Designing a minibinder for the ffsA carrier domain

The target is the carrier domain of the polyketide synthase-nonribosomal peptide synthetase ffsA from Aspergillus flavipes.

Target sequence: EAREIIEESLAAKLRSSLQIDATVSVINMNADQLGLDSLVAVDIRSWFIKELNVEMPVLKILGGYTVAEMVAAAQEKL

Starting binder: SPEMMREIQKFTLELYKDFRKRGYSYDDSIPRIVKILREVVPPDVIPIDPATAEALLKAGMELEAAEASGLGGAAAANQ

In silico complex, binder last:
């Protein structure tokens, strides 16, 4: 449940940041599939710090992690 | 590690390209790149100041050029 709440929050942040339609599922998408650039990735790193007090390395955000995998990694650090 | 330094150099170039796409000049991009690199690069890897950010950017450009020359050079070399 906490994971699902975090996933929904991150998904909303990503949809807002990338202007993705609310009907598009982003949970299984990685940075390449999302069209995530380096500046948005820095903003997402800041989001993890502000919202979860978790340091998520930018290179992992830009790597092959899907949204679900990023959340799993962040939750492990809580 | 050499791989981590290459990743930092490539990331620095991507930051610059993305700032340029957003309309920032070179001179306006560098201080923004410095701020980001200080936040994301561990301080024990390399200390970040403007000169270092410019060197990382130059190294990233050289890496990109070398990779492109290997591909583009084969296709376009001595034509």
């Amino acid at each position: 449940e906490a994971r699902e709440i975090i996933e929904e929050s991150l998904a909303a942040k990503l949809r807002s940041s990338l202007q993705i339609d609310a009907t598009v599922s982003v949970i299984n998408m990685n940075a390449d599939q999302l069209g995530l650039d380096s500046l948005v990735a820095v903003d997402i790193r800041s989001w993890f710090i502000k919202e979860l007090n978790v340091e998520m390395p930018v290179l992992k955000i830009l790597g092959g992690y899907t949204v679900a995998e990023m959340v799993a990694a962040a939750q492990e650090k809580l | 590690s050499p791989e981590m330094m290459r990743e930092i150099q490539k990331f620095t170039l991507e930051l610059y390209k993305d700032f340029r796409k957003r309309g920032y000049s070179y001179d306006d991009s560098i201080p923004r790149i410095v701020k980001i690199l200080r936040e994301v690069v561990p301080p024990d890897v390399i200390p970040i100041d403007p000169a270092t950010a410019e060197a990382l950017l130059k190294a990233g450009m050289e890496l990109e050029a070398a990779e492109a020359s290997g591909l583009g050079g084969a296709a376009a070399a001595n034509q």

Every structure and outcome here comes from computer prediction, and none was measured in an experiment.

1. What does methionine in place of the binder's Arg22 do? The modelled interface deteriorates sharply. Arg22, on the first helix, forms a salt bridge with target Asp37 and rests against target Leu39. Methionine is long but uncharged, and the variant has no reliable placement on the target, which suggests that the charge pairing matters.

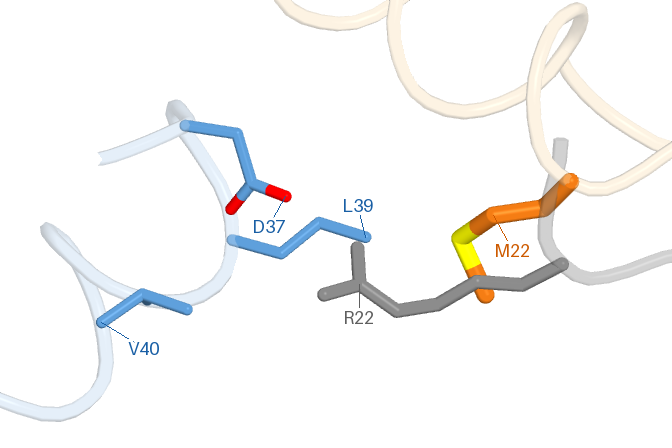
Methionine (orange) in place of Arg22 (gray), with target Asp37, Leu39 and Val40 in blue. The close-ups each come from a single predicted structure, whose polar contacts are dashed; the description keeps to bonds found in a majority of the models.

2. How does tyrosine in place of Leu15 fare? It is predicted to bind far worse. This first-helix leucine only grazes target Ser38 and Leu39, and with tyrosine the binding arrangement becomes uncertain. There may be too little room for an aromatic ring.

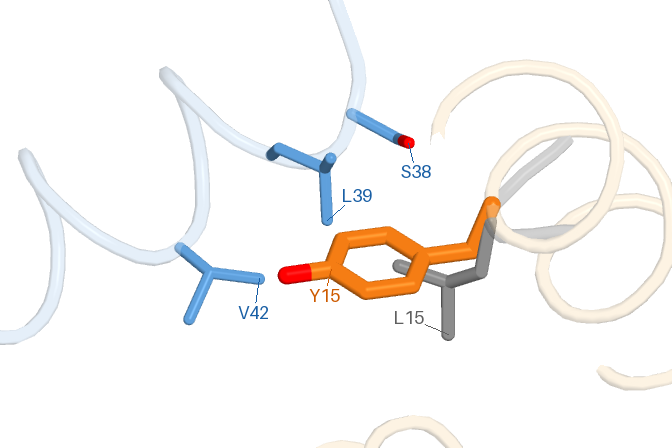
Tyrosine in place of Leu15, overlaid on the baseline pose beside target Ser38, Leu39 and Val42.

3. What about leucine in place of Glu14, isoleucine in place of Val40 and arginine in place of Glu62? The trio outperforms the start in silico and becomes the baseline. Binder position 14 keeps its backbone hydrogen bond to target Ser38. On the second helix, Ile40 stays against target Arg45 but loses target Val58, while position 62, on the third, has no lasting contact before or after. The binder's Phe11 also picks up target Val42. No single swap can take the credit.

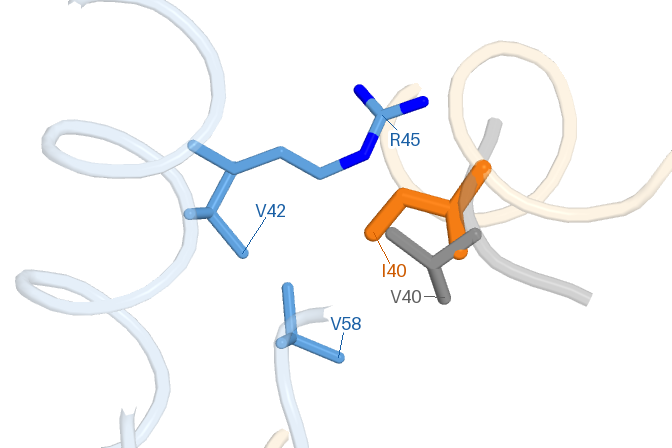
Isoleucine in place of binder Val40, with target Val42, Arg45 and Val58.

4. What happens with isoleucine in place of Phe11, lysine in place of Asp18 and methionine in place of Phe19? The design is far inferior by the score. In the baseline, Phe11 covers target Ser38, Val42, Val58 and Leu62, Asp18 hydrogen-bonds to target Ser38, and Phe19 leans on target Leu39. With all three first-helix positions changed, no dependable complex emerges, and the blame cannot be apportioned.

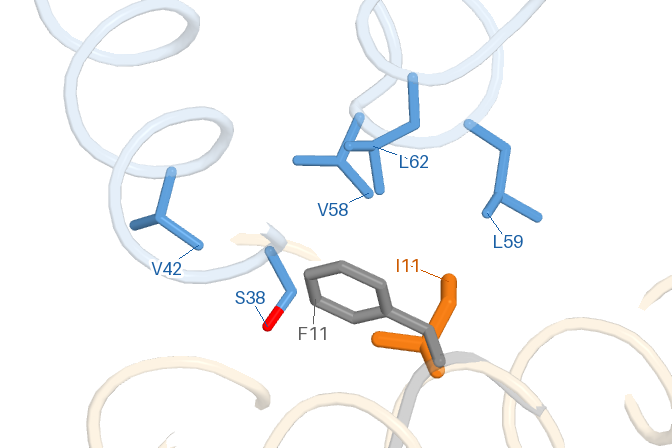
Isoleucine in place of Phe11, overlaid on the baseline pose beside target Ser38, Val42, Val58, Leu59 and Leu62.

5. What is the effect of serine in place of Glu7? Predicted binding is about the same, so the baseline stays. Glu7, early in the first helix, lies against target Leu59, which the shorter serine only brushes. That contact seems to contribute little.

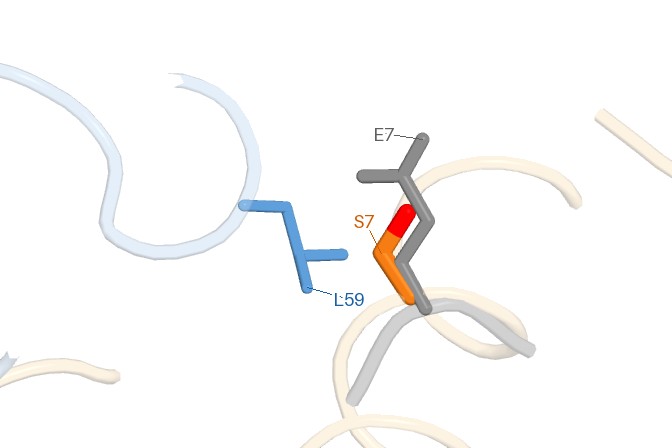
Serine in place of Glu7, with target Leu59.

6. How about histidine in place of Glu7, tyrosine in place of Ile36 and aspartate in place of Glu39? The combination underperforms badly in silico. His7 still meets target Leu59. On the second helix, Tyr36 keeps target Val42 and adds target Leu39, while Asp39 skims target Val42 and Ser46 as well as the Arg45 that glutamate brushed. These broader contacts do not explain the loss.

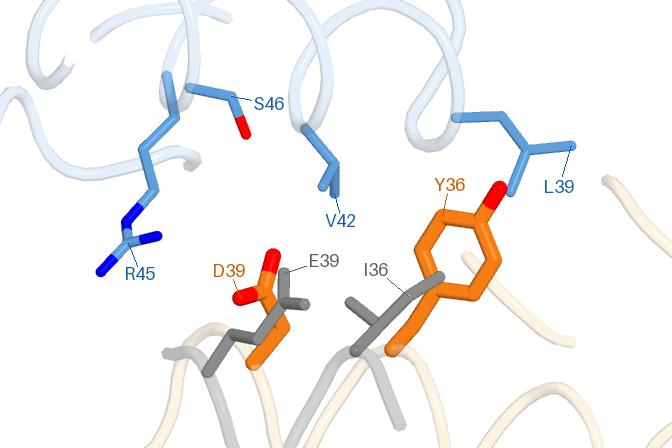
Tyrosine in place of Ile36 and aspartate in place of Glu39, with target Leu39, Val42, Arg45 and Ser46.

7. What does tryptophan in place of Leu14 do? It is expected to reduce affinity greatly. Leu14 hydrogen-bonds to target Ser38 through the backbone, as tryptophan could in principle, yet the variant cannot be placed reliably. The bulky ring may crowd this close approach.

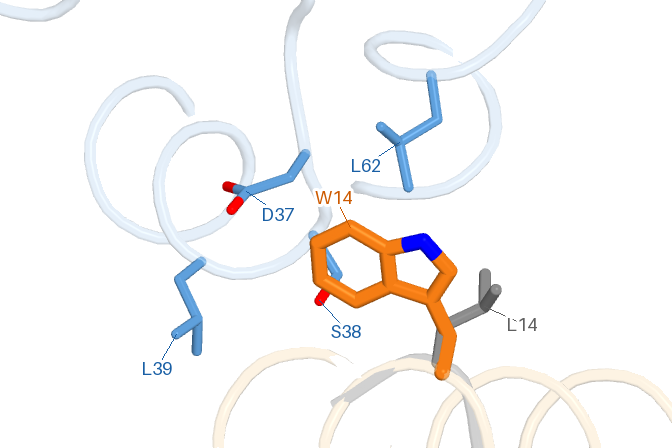
Tryptophan in place of Leu14, overlaid on the baseline pose beside target Asp37, Ser38, Leu39 and Leu62.

8. And valine in place of Arg22? The binder is predicted to bind much worse. Valine has neither the reach nor the charge for a salt bridge with target Asp37, and the complex becomes uncertain. As with methionine, a hydrophobic group near target Leu39 is apparently not enough.

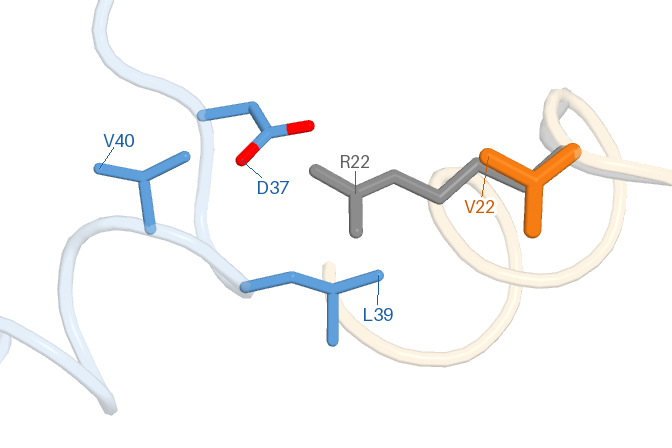
Valine in place of Arg22, overlaid on the baseline pose beside target Asp37, Leu39 and Val40.

9. What comes of leucine in place of Phe19, serine in place of Asp44 and lysine in place of Met61? The modelled interface improves, and all three swaps join the baseline. Leu19 sits against target Leu39 as phenylalanine did, so that hydrophobic contact needs no ring. Binder positions 44, in a loop, and 61, on the third helix, make no consistent target contact in either design. The contacts leave the gain unexplained.

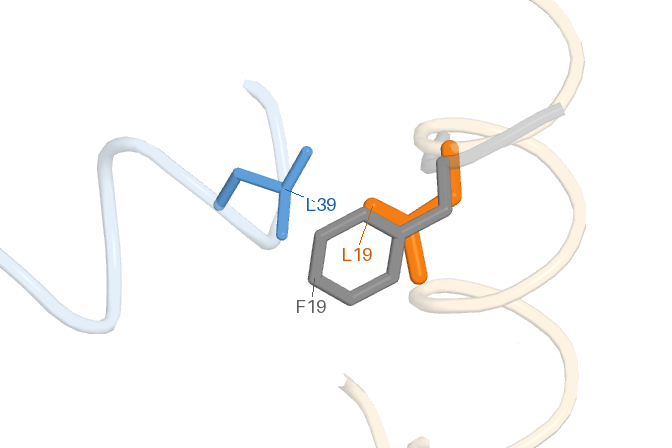
Leucine in place of Phe19, with target Leu39.

10. How does leucine in place of Phe11 fare? It is superior by the score and enters the baseline. Phenylalanine spans target Ser38, Val42, Val58, Leu59 and Leu62, whereas leucine keeps only Val58. The smaller side chain might let the helix settle more comfortably, but the contacts themselves offer no reason for the gain.

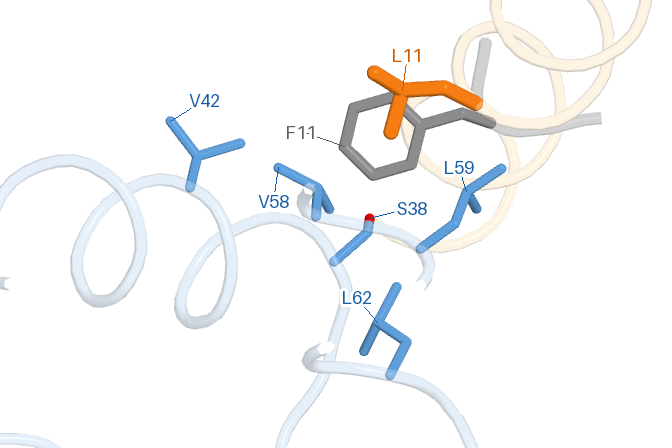
Leucine in place of Phe11, with target Ser38, Val42, Val58, Leu59 and Leu62.

11. What about glutamine in place of Leu14, threonine in place of Ile36 and isoleucine in place of Glu39? This design underperforms the baseline in silico. Gln14 keeps the backbone bond to target Ser38 and now also presses against it. Thr36 still meets target Val42, joined by the binder's Ile40, and Ile39 remains at the fringe of target Arg45. Trading two hydrophobic side chains for polar ones may be the cost, though no swap is isolated.

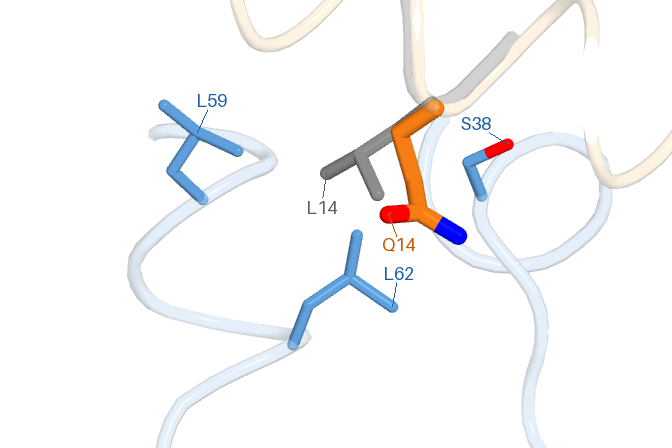
Glutamine in place of Leu14, with target Ser38, Leu59 and Leu62.

12. What follows from methionine in place of Glu7, alanine in place of Gln9 and glutamine in place of Leu14? Together they are expected to reduce affinity. The contacts show no cause: Met7 retains target Leu59, Ala9 stays off the interface, and Gln14 keeps the backbone bond to target Ser38. Sharing Gln14 with the previous trial makes that swap a suspect, without proving anything.

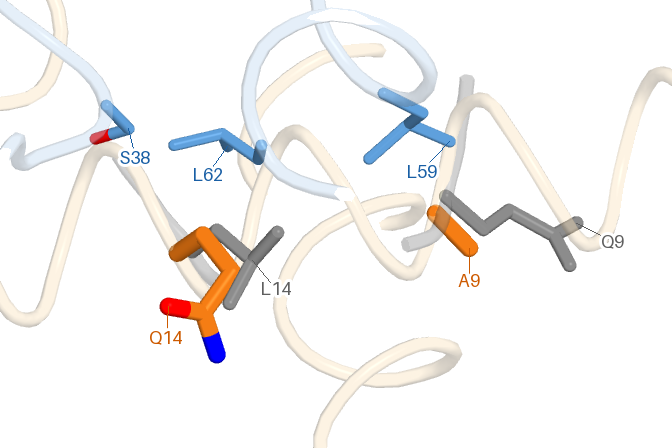
Glutamine in place of Leu14 and alanine in place of Gln9, with target Ser38, Leu59 and Leu62.

13. How does the binder respond to methionine in place of Leu11, histidine in place of Leu15 and isoleucine in place of Arg22? The modelled interface deteriorates severely. In the baseline, Leu11 touches target Val58 and Leu15 touches target Ser38, but the variant finds no convincing fit. Losing the salt bridge to target Asp37 could be enough, judging by the single swaps at Arg22.

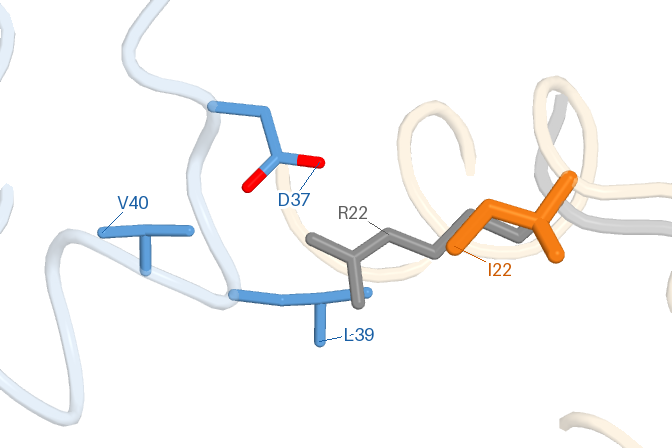
Isoleucine in place of Arg22, overlaid on the baseline pose beside target Asp37, Leu39 and Val40.

14. What does glutamate in place of Ile40 do? It is predicted to bind far worse. Glu40 keeps isoleucine's contact with target Arg45, adds a salt bridge to it and reaches target Val58. One reading is that stripping water from a charged group in this partly hydrophobic spot costs more than the salt bridge repays.

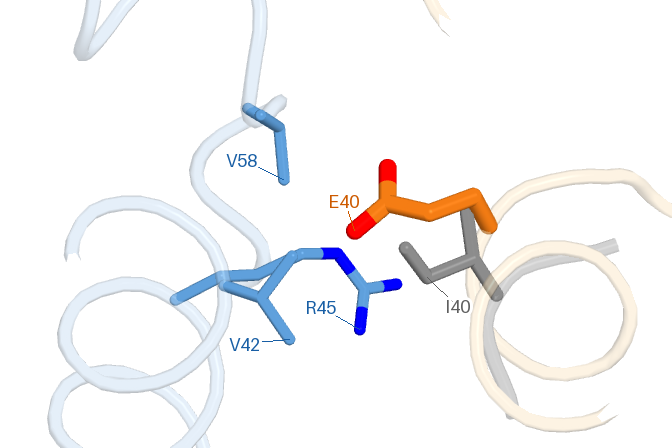
Glutamate in place of Ile40, with target Val42, Arg45 and Val58.

15. And leucine in place of Asp18? The result is far inferior by the score. Asp18 lies against target Asp37 and Leu39 and hydrogen-bonds to both the backbone and side chain of target Ser38. Leucine removes the like-charge pairing with Asp37 but cannot make those bonds, and the binder's placement becomes unreliable. The hydrogen bonds probably outweigh any repulsion.

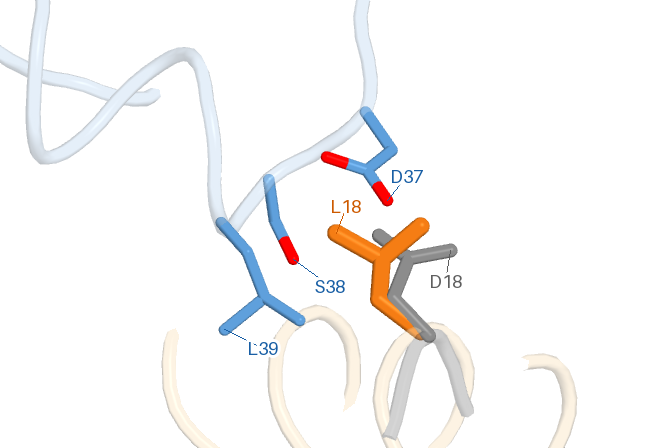
Leucine in place of Asp18, overlaid on the baseline pose beside target Asp37, Ser38 and Leu39.

16. What happens with glycine in place of Asp18, tyrosine in place of Leu19 and valine in place of Glu39? The set underperforms by a wide margin in silico. Gly18 loses the hydrogen bonds and only grazes target Asp37, Ser38 and Leu39. Tyr19 keeps target Leu39, and Val39 still brushes target Arg45. Glycine, which also tends to destabilize helices, is the likeliest cause, though it is not tested alone.

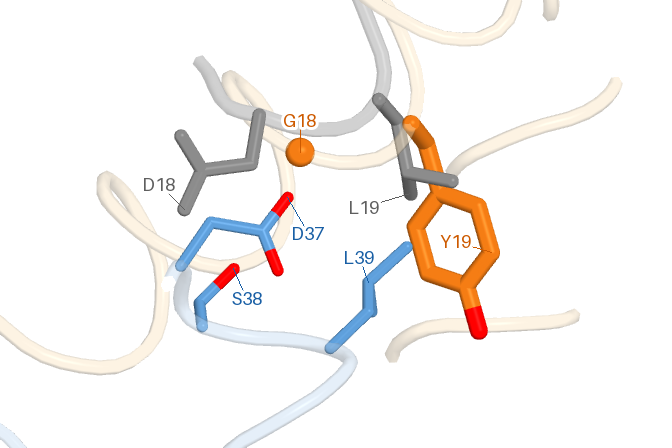
Glycine in place of Asp18 and tyrosine in place of Leu19, with target Asp37, Ser38 and Leu39.

17. How about glutamine in place of Leu14, leucine in place of Arg22 and phenylalanine in place of Ile36? These swaps are expected to reduce affinity steeply. The original residues engage target Ser38, Asp37 and Val42 respectively, and the variant yields no trustworthy complex. That matches every other replacement of Arg22, although the accompanying swaps may contribute.

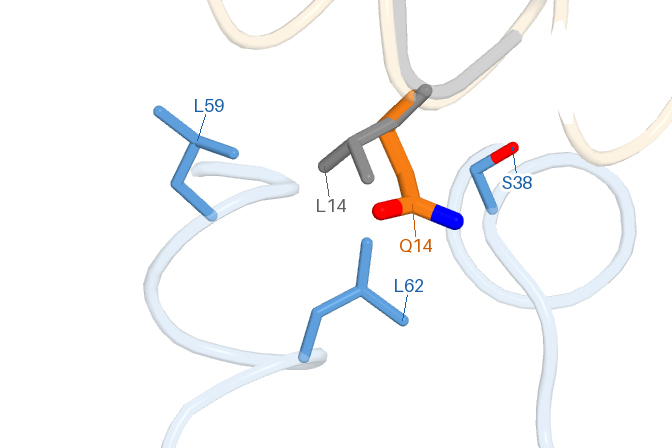
Glutamine in place of Leu14, overlaid on the baseline pose beside target Ser38, Leu59 and Leu62.

18. What comes of leucine in place of Glu7, lysine in place of Leu14 and leucine in place of Ile40? The design is inferior to the baseline by the score. All three positions keep their partners, while Lys14 adds target Leu59 and Leu40 adds target Val58. A charged lysine beside a hydrophobic leucine may be unfavorable, but the contacts give no clear answer.

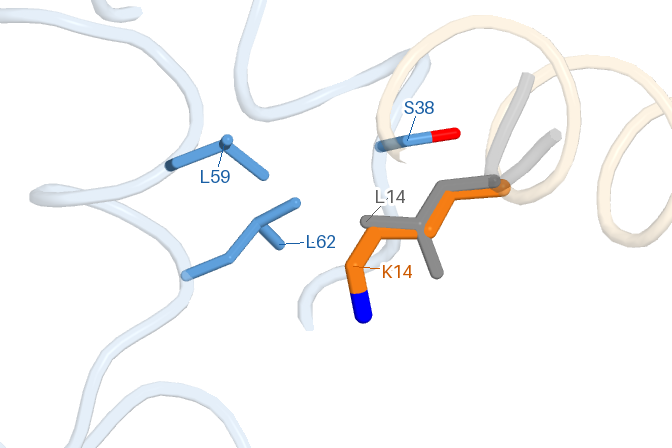
Lysine in place of Leu14, with target Ser38, Leu59 and Leu62.

19. What does glutamine in place of Ile40 do? The modelled interface deteriorates greatly. Gln40 still lies along target Arg45 and gains a hydrogen bond to it. Taken with the glutamate trial, this suggests that the site prefers a nonpolar side chain, perhaps against the arginine's hydrocarbon stem.

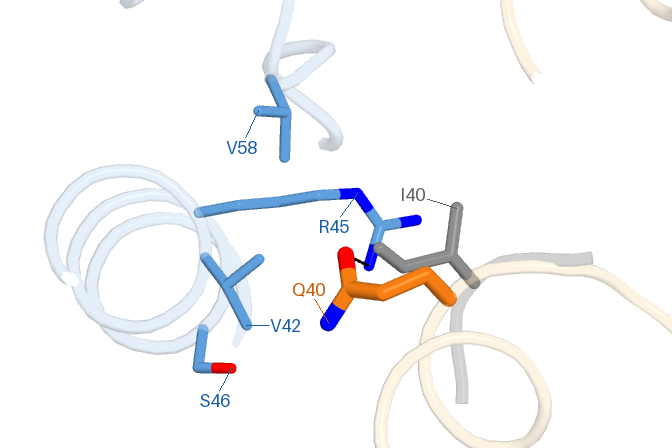
Glutamine in place of Ile40, with target Val42, Arg45, Ser46 and Val58.

The best design overall is the baseline from trial 10, which has a confidently modelled interface and is predicted to bind far better than the start. It carries Leu11, Leu14, Leu19, Ile40, Ser44, Lys61 and Arg62.

Final binder: SPEMMREIQKLTLLLYKDLRKRGYSYDDSIPRIVKILREIVPPSVIPIDPATAEALLKAGKRLEAAEASGLGGAAAANQ

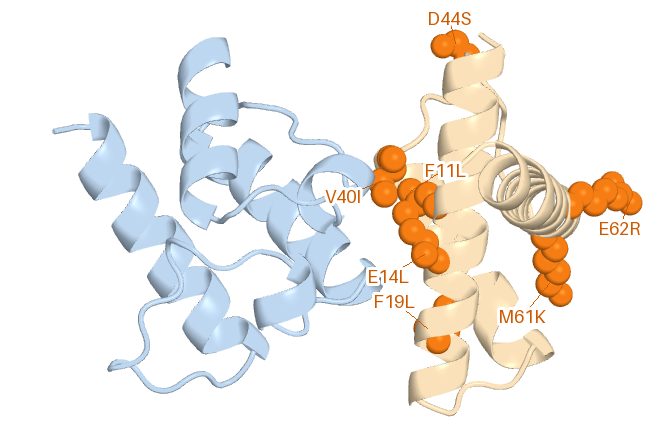
The final complex, with the target pale blue, the binder pale orange and side chains that differ from the start as orange spheres.

The predictions favor a polar anchor on the binder's first helix: Asp18 hydrogen-bonding to target Ser38, and Arg22 pairing with target Asp37. Around it they favor medium-sized aliphatic side chains, with Leu11 on target Val58, Leu14 and Leu15 by target Ser38, and Leu19 on target Leu39. The second helix adds Ile36 on target Val42 and Ile40 on target Arg45. Evidence for binder positions 19 and 36 comes only from combined swaps, and position 7 tolerates serine.

The predictions argue against replacing either anchor residue, putting large aromatic rings at binder positions 14 or 15, and making binder position 40 polar, even when that adds a salt bridge or hydrogen bond.